Designing a minibinder against a Chromatiaceae cofactor biosynthesis protein

A phenylalanine on one of the target's strands stands out at this site: four side chains of the starting binder gather around it, and another hydrogen-bonds to its backbone. The target is a dinitrogenase iron-molybdenum cofactor biosynthesis domain-containing protein from Chromatiaceae, and the binder has 94 residues.

Target sequence: MLHPNQFQVMEAWVAFQLNPVPIQTDLDGAFNAFALMDAASCFLLSSAFIATGQGEMMDAEARHVLEEAWSHKQAWPQKLIISVGHHASRLVAESSKLGIDVIEVPEDALQPLIQEARDSFAAHFAAGRLH

Starting binder: MIDITPEELLEKVLEKLKEYKIDEIYDVLINPDIEVIHESLQQKESGVSLSLYMVDKKGNEYLFTALLGLKGTIIVMLTSDVEGKQPIYATELN

Co-folded model of the target and the binder:
């Protein structure tokens, strides 16, 4: 189990999906909400909506998300943490080019870091117009 | 079909955010630095996205993300860091 108090600010980022089920829209099909979070503060540093048919961020999207997160403190983290089974190969490749250590962990190990964000998203977006 | 300007997208989003009474970011969003907005736009296969990191006059931090889908869907998300609380607001706009 990974907890925020195990990290210094900007030591590690976590990449995860916020939405428990696809975000259905009337006109444009379904999307997933992707987030990049500072492990110590649990603040979302960057995010993106990705069409489910696309599967993962493309190279340009991954670079944009990483650069936006970088802009908060003008620093890269030592580590990027993702769950096994989270399909983010282009994000992993772009992170590795920057010298960031990519670490895969079981989904259950991430829950202390990401559960509040997922609960907040579900509570507020579930009140929106998910179909 | 991706012919909305950054200003038009932001305007639609601001109207919706008023329903959630997120007043602290209003001054930042109503007079955006146009160059920052243009640099934050991303063309995607699924549409056009805009992402902004913002700090209000009190020092509160916000991350705003919007997507305009190819057929006109608008999805927005606002992450706030206010008084140690980090709520996430997200909605589809019509």
């Amino acid at each position: 189990m990974l907890h925020p108090n195990q990290f210094q600010v900007m030591e590690a980022w976590v990449a995860f999906q916020l939405n428990p089920v696809p975000i259905q829209t009337d006109l444009d099909g379904a999307f997933n909400a992707f987030a990049l979070m500072d492990a110590a503060s649990c603040f979302l540093l960057s995010s993106a909506f990705i069409a489910t048919g696309q599967g993962e961020m493309m190279d340009a999207e991954a670079r944009h998300v990483l650069e936006e997160a970088w802009s908060h403190k003008q620093a890269w983290p030592q580590k990027l943490i993702i769950s096994v089974g989270h399909h983010a190969s282009r994000l992993v490749a772009e992170s590795s080019k920057l010298g960031i250590d990519v670490i895969e962990v079981p989904e259950d190990a991430l829950q202390p870091l990401i559960q509040e964000a997922r609960d907040s998203f579900a509570a507020h977006f579930a009140a929106g117009r998910l179909h | 079909m991706i012919d909305i300007t950054p200003e038009e997208l932001l305007e639609k989003v601001l109207e919706k955010l008023k329903e959630y009474k997120i007043d602290e970011i209003y001054d930042v969003l109503i007079n955006p630095d146009i160059e920052v907005i243009h640099e934050s736009l991303q063309q995607k296969e699924s549409g056009v996205s805009l992402s902004l990191y913002m700090v209000d006059k009190k020092g509160n931090e916000y991350l705003f993300t919007a997507l305009l889908g190819l057929k006109g869907t608008i999805i927005v998300m606002l992450t706030s860091d206010v008084e140690g609380k980090q709520p996430i607001y997200a909605t589809e706009l019509n």

All structures and binding outcomes here come from computer prediction, not from experiment. Mutations are always in the binder, and each variant is built on and compared with the parent, the best design so far.

Q: Is L67Y/I75L/T91I predicted to help or hurt binding?

A: It hurts. Binder positions 67 and 75 still touch target Phe31 and Phe49, and position 91 stays peripheral. Elsewhere, binder Gln42 leaves target Glu61 and His64, and binder Lys44 loses its hydrogen bond to the Phe49 backbone. The contacts single out no culprit.

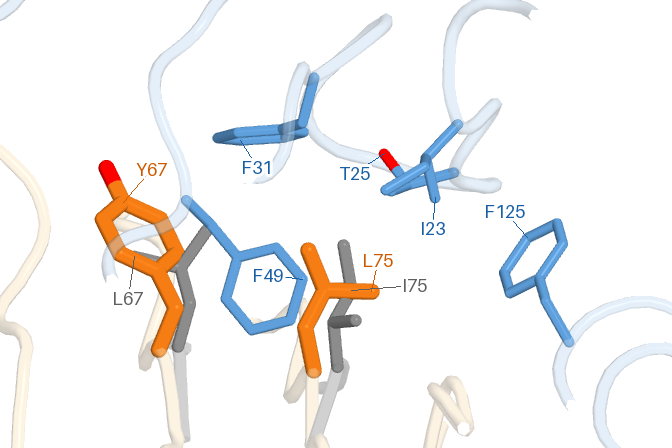
I75L and L67Y near target Thr25, Phe31 and Phe49, with old side chains gray, new ones orange and target residues blue. Throughout, dashed lines are the polar contacts of just the one model drawn; the text goes by what most predictions agree on, which may be fewer bonds.

Q: What is the impact of S40R/E61A/L67A on binding strength?

A: Predicted strength decreases, and the pose shifts. Binder Arg40 gains a hydrogen bond to target His64, but Ala61 and Ala67 give up target Phe43 and Phe31, respectively. Uncovering two aromatic rings may outweigh the new bond.

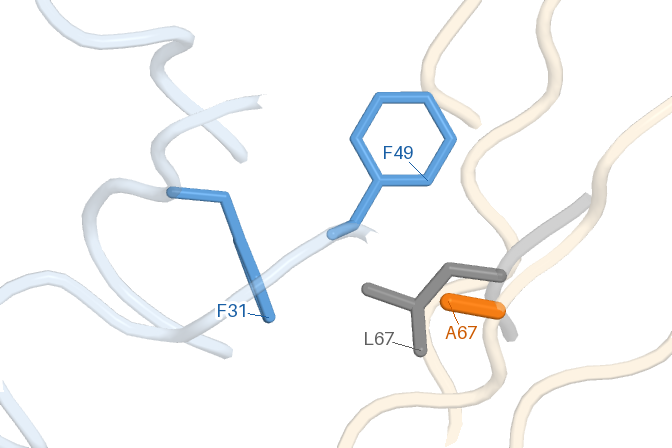
L67A beside target Phe31 and Phe49.

Q: Which tag fits the prediction for I75V/V76F/Y89P: better, worse or tie?

A: Worse. The shorter Val75 no longer reaches target Thr25 or Phe31, and Phe76 only grazes the target. Proline, which lacks a backbone NH, may distort the binder's fifth strand, where neighboring Ile88 loses a backbone hydrogen bond to target Ser120.

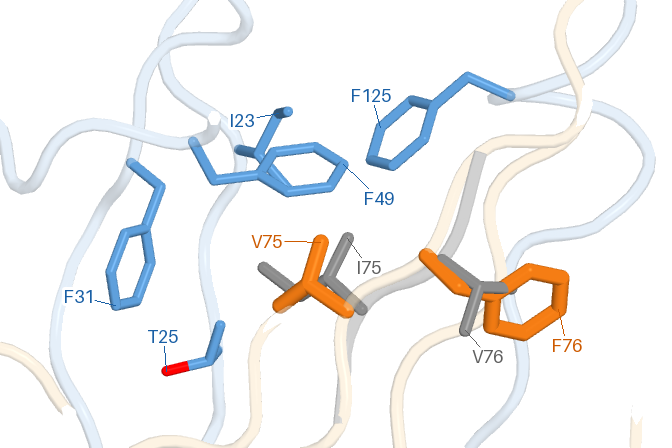
I75V and V76F near target Thr25, Phe31 and Phe49.

Q: Is S46L/I75Q/Q86H expected to be a better binder, a worse binder or equivalent?

A: A far worse binder. Leu46 meets target Ala51, while His86 touches target Cys42 and Phe43 but drops a hydrogen bond to target Ser41. Gln75 keeps only target Phe49, and its polar amide probably suits that greasy patch poorly.

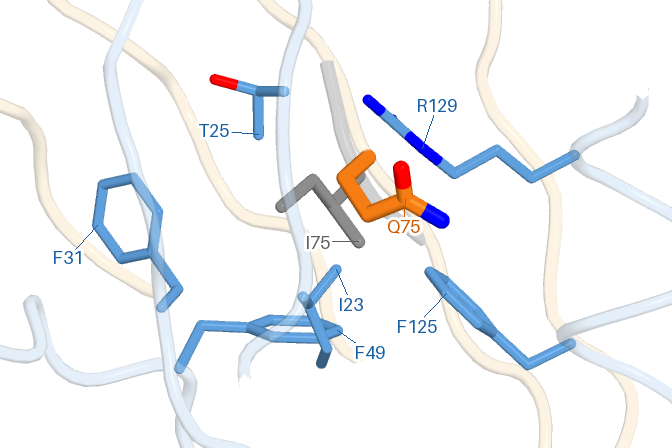
I75Q with target Thr25, Phe31, Phe49 and Phe125.

Q: Is L52V/G72N/Y89R likely to harm binding?

A: Yes, it is predicted to be harmful. Arg89 rests on target His124 as tyrosine did, and binder position 52 has little contact to lose. Asn72 loses glycine's backbone hydrogen bond to target Asp28, which may loosen the hold on that loop.

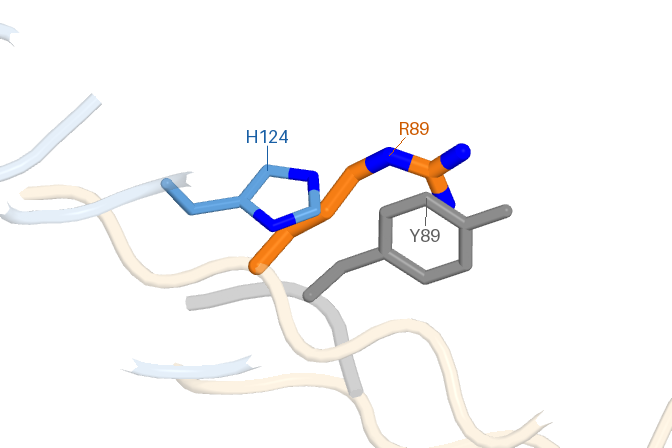
Y89R beside target His124.

Q: Does L63W/I88T/Y89L help or hurt predicted binding?

A: It helps, and becomes the parent. On the binder's third strand, Trp63 trades target Leu44, Leu45 and Ser46 for Phe43 and His72, plausible partners for a broad ring. On the fifth, Thr88 reaches target Leu18 and keeps the backbone bond to target Ser120, while Leu89 stays on target His124. The three share the credit.

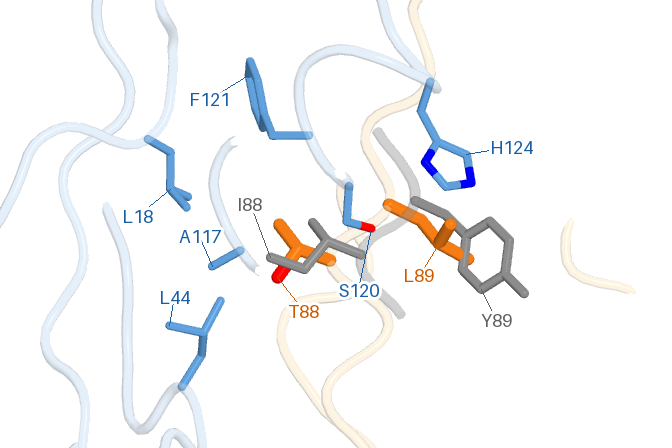
I88T and Y89L near target Leu18, Ser120, Phe121 and His124.

Q: How does G47N/S49Y/E92Q affect binding strength?

A: Computed strength decreases. Asn47 gains target Phe31, but Tyr49 loses the serine's contact with target Ala48 and its hydrogen bond to the target's Phe49 backbone. Tyrosine may be too bulky to sit so close to that strand. The salt bridge from binder Lys44 to target Glu61 also goes.

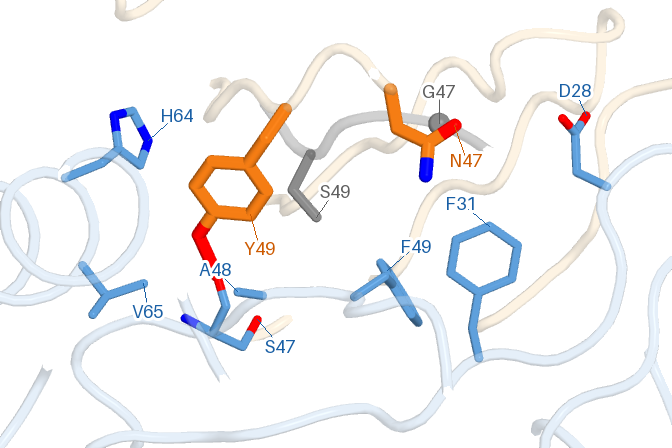
S49Y and G47N near target Phe31, Ala48, Phe49 and His64.

Q: Should Q42F be tagged better, worse or tie?

A: Better, by prediction, and it is carried forward. The parent's Gln42, on the first strand, has no lasting contact, whereas Phe42 lies against Ala60, Glu61 and His64 of a target helix. The ring probably anchors this edge by covering more surface. The pose shifts, and binder Ser40 gains hydrogen bonds to target His64 and Glu68.

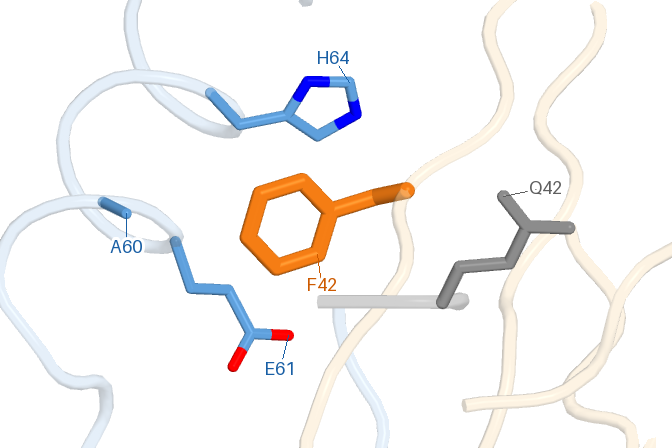
Q42F with target Ala60, Glu61 and His64, the old binder overlaid on the new pose.

Q: How does T91A rate: better binder, worse binder or equivalent?

A: Equivalent in the model, so the parent stays. Binder Thr91 leans only on target Gly128, which alanine still brushes, suggesting that this side chain contributes little.

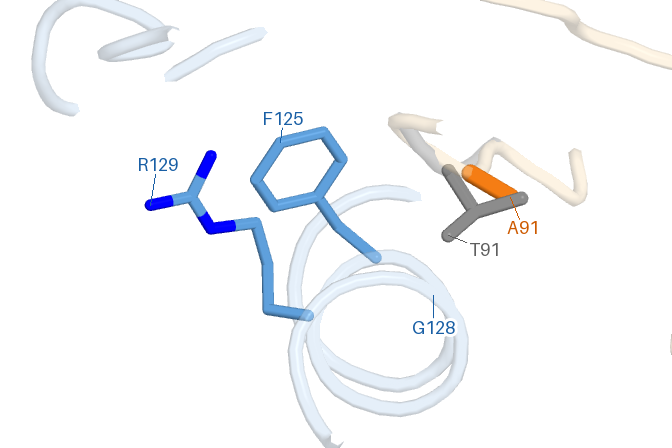
T91A near target Phe125, Gly128 and Arg129.

Q: Is H38F/S40T/E92T likely to be harmful?

A: Yes, the predicted harm is large. Phe38 loses target Ser71, Thr40 loses the hydrogen bonds to target His64 and Glu68, and Thr92 loses contacts that include a salt bridge to target Arg129. The pose shifts and binder Phe42 leaves the helix, so the damage extends beyond the mutated sites.

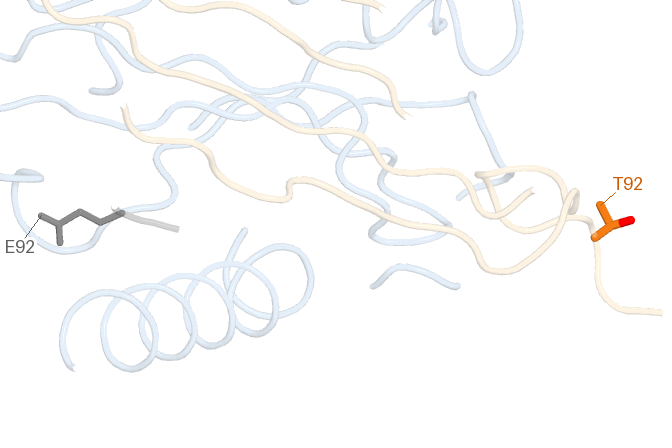
E92T, with the old binder overlaid on the new pose.

Q: Does Y53A/W63S/I75L help or hurt in the model?

A: It helps, and all three mutations pass into the parent. Ser63 replaces tryptophan's broad packing with hydrogen bonds to target Glu68 and the target's Leu45 backbone. Ala53 touches target Glu68 and His72, Leu75 keeps isoleucine's partners, and binder Glu61 gains a salt bridge to target Lys73. Removing two large rings may let the sheet settle against the helix, though neither change is tested alone.

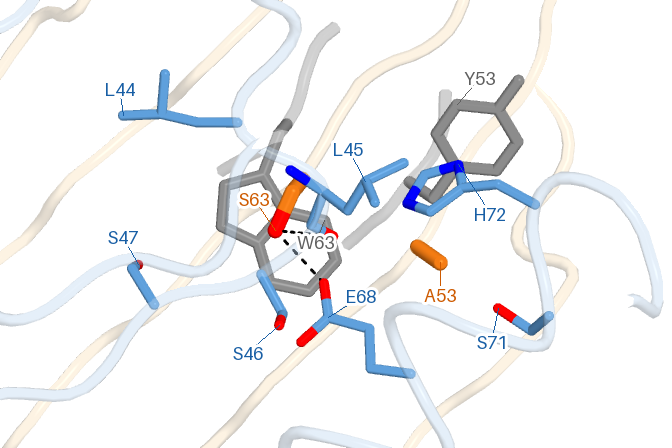
W63S and Y53A near target Leu45, Glu68 and His72.

Q: What does M77F do to binding strength?

A: Predicted strength is about the same, and methionine stays. On the binder's fourth strand, Phe77 keeps target Leu18, Ser47, Phe49 and Phe121 and adds Leu44, while contacts elsewhere come and go. This largely hydrophobic pocket seems to accept either side chain.

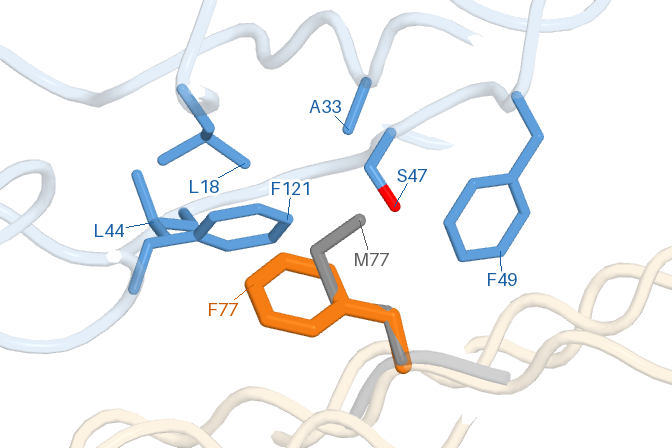
M77F among target Leu18, Leu44, Phe49 and Phe121.

Q: Is the predicted tag for S63T/T65F/L75R better, worse or tie?

A: Worse, by a wide margin. Thr63 switches hydrogen-bond partners, and Phe65 forfeits threonine's bonds to the backbone and side chain of target Ser47. Arg75 brings a charge against target Phe31 and Phe49. Both the missing hydroxyl and the charge in a nonpolar patch are plausible costs.

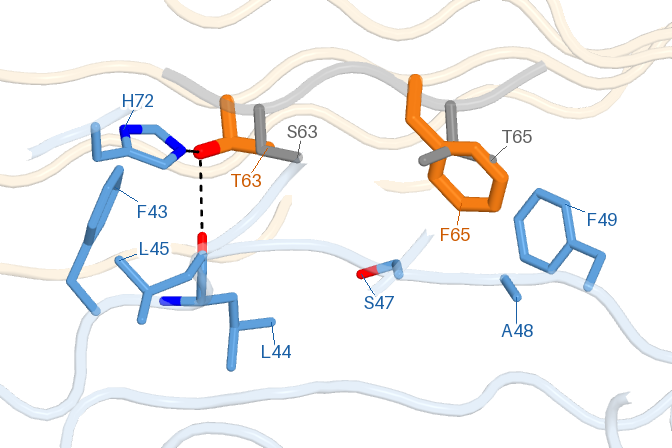
S63T and T65F near target Leu44, Ser47, Phe49 and His72.

Q: Does E61T/T88I/L89Y give a better binder, a worse binder or an equivalent one?

A: A much worse predicted binder. Thr61 hydrogen-bonds to target His72 but loses target Phe43 and the salt bridge to target Lys73. Ile88 and Tyr89 restore the starting residues, with Ile88 packing more widely but lacking the backbone bond to target Ser120. The lost polar links may matter more than the added packing.

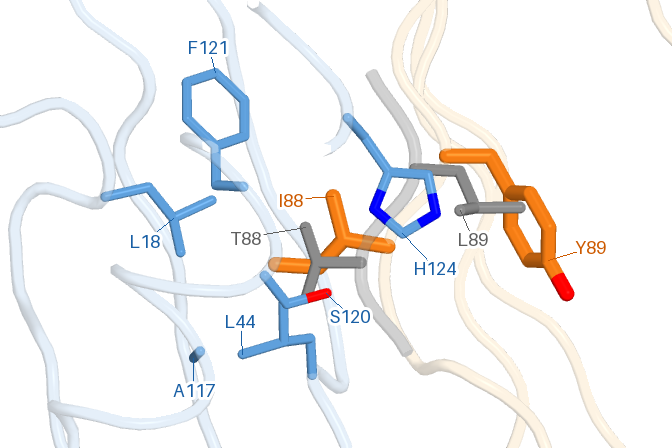
T88I and L89Y near target Leu44, Ser120, Phe121 and His124.

Q: Is G72K/T73N/Q86T expected to harm binding?

A: No, it is likely neutral, and is not kept. Lys72 preserves the backbone bond to target Asp28, so glycine appears dispensable there. Asn73 hydrogen-bonds along the same target loop, and Thr86 bonds to the backbone of target Cys42 instead of Ser41.

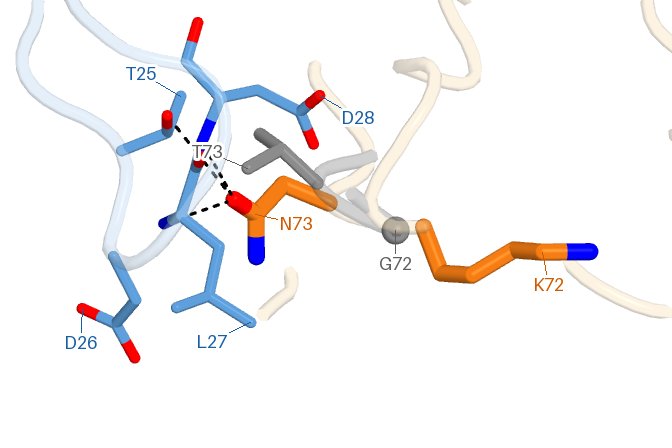
T73N and G72K beside target Thr25, Leu27 and Asp28.

Q: Does F42L/L52R/K71R help or hurt computed binding?

A: It hurts greatly. Arg52 gains a salt bridge to target Glu68, and Arg71 holds target Leu27 and Asp28 as lysine did. Binder Leu42 and His38, however, lose their contacts with the target helix, which casts suspicion on F42L.

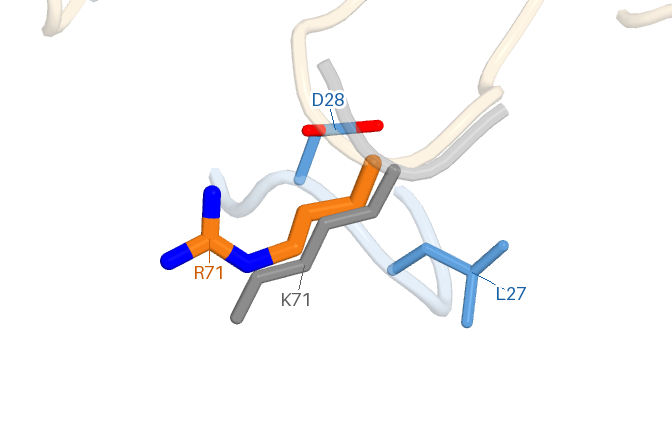
K71R beside target Leu27 and Asp28.

Q: What impact does F42L alone have on binding strength?

A: Predicted strength falls sharply, so this mutation suffices for a large loss. Leu42 fails to hold target Ala60, Glu61 and His64, and binder His38 again leaves target Glu67, Glu68 and Ser71. Hydrophobicity alone seems insufficient, with the ring's reach and flat face probably needed too.

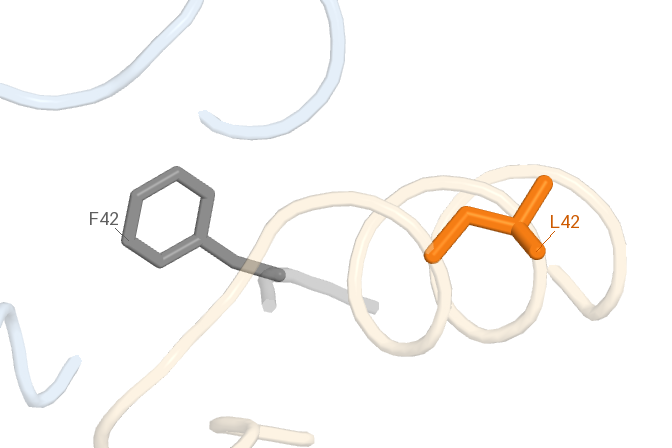
F42L, with the old binder overlaid on the new pose.

Q: Is D81H likely to be harmful to binding?

A: No, it is predicted to be neutral, and the parent stands. At this fourth-strand position, histidine touches target Phe43 just as aspartate does, suggesting that the negative charge is unimportant.

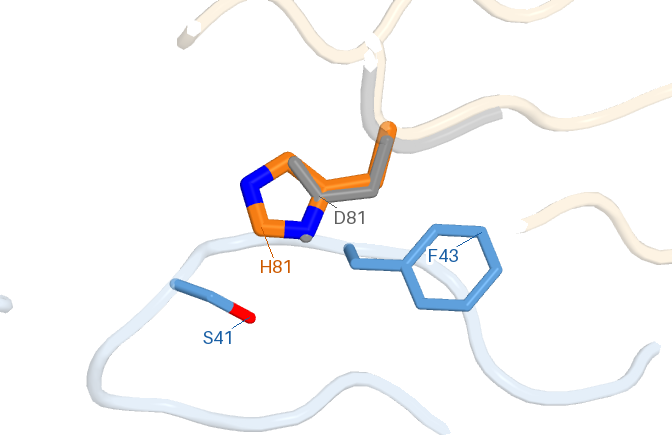
D81H near target Ser41 and Phe43.

The best design overall carries Q42F/Y53A/L63S/I75L/I88T/Y89L. It is predicted to bind far better than the start, with a confidently modelled interface.

Final binder: MIDITPEELLEKVLEKLKEYKIDEIYDVLINPDIEVIHESLFQKESGVSLSLAMVDKKGNEYSFTALLGLKGTILVMLTSDVEGKQPTLATELN

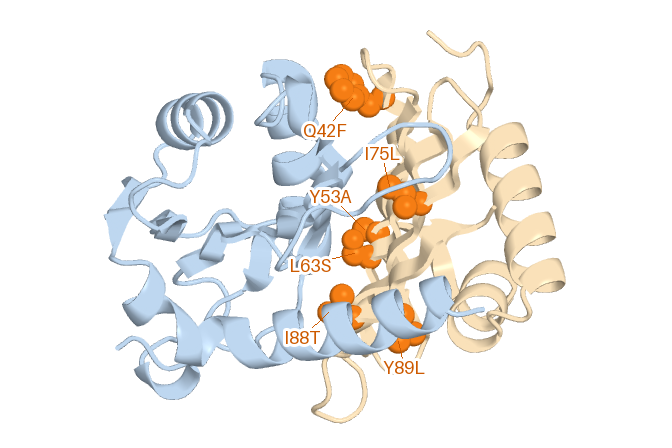
The final complex, with the target pale blue, the binder pale orange and side chains that differ from the start as orange spheres.

The predictions favor a binder that covers the target's exposed phenylalanines while holding the adjacent helix. The clearest preference is phenylalanine at binder position 42, against target Ala60, Glu61 and His64. Around target Phe31 and Phe49 they favor nonpolar binder residues: Leu67, leucine or isoleucine at 75, and methionine or phenylalanine at 77.

On the weaker evidence of combined mutations, they favor small Ala53 and Ser63 together with Thr88 and Leu89 in the binder. They also favor binder His38 and Ser40 along the helix, Thr65 bonded to target Ser47, binder Glu61 paired with target Lys73, and intact backbone bonds to target Asp28 and Ser120. They argue against leucine at binder position 42 and, less directly, against polar or charged residues at 75, bulky rings at 49 or 65, shorter residues at 61 or 67, and proline at 89.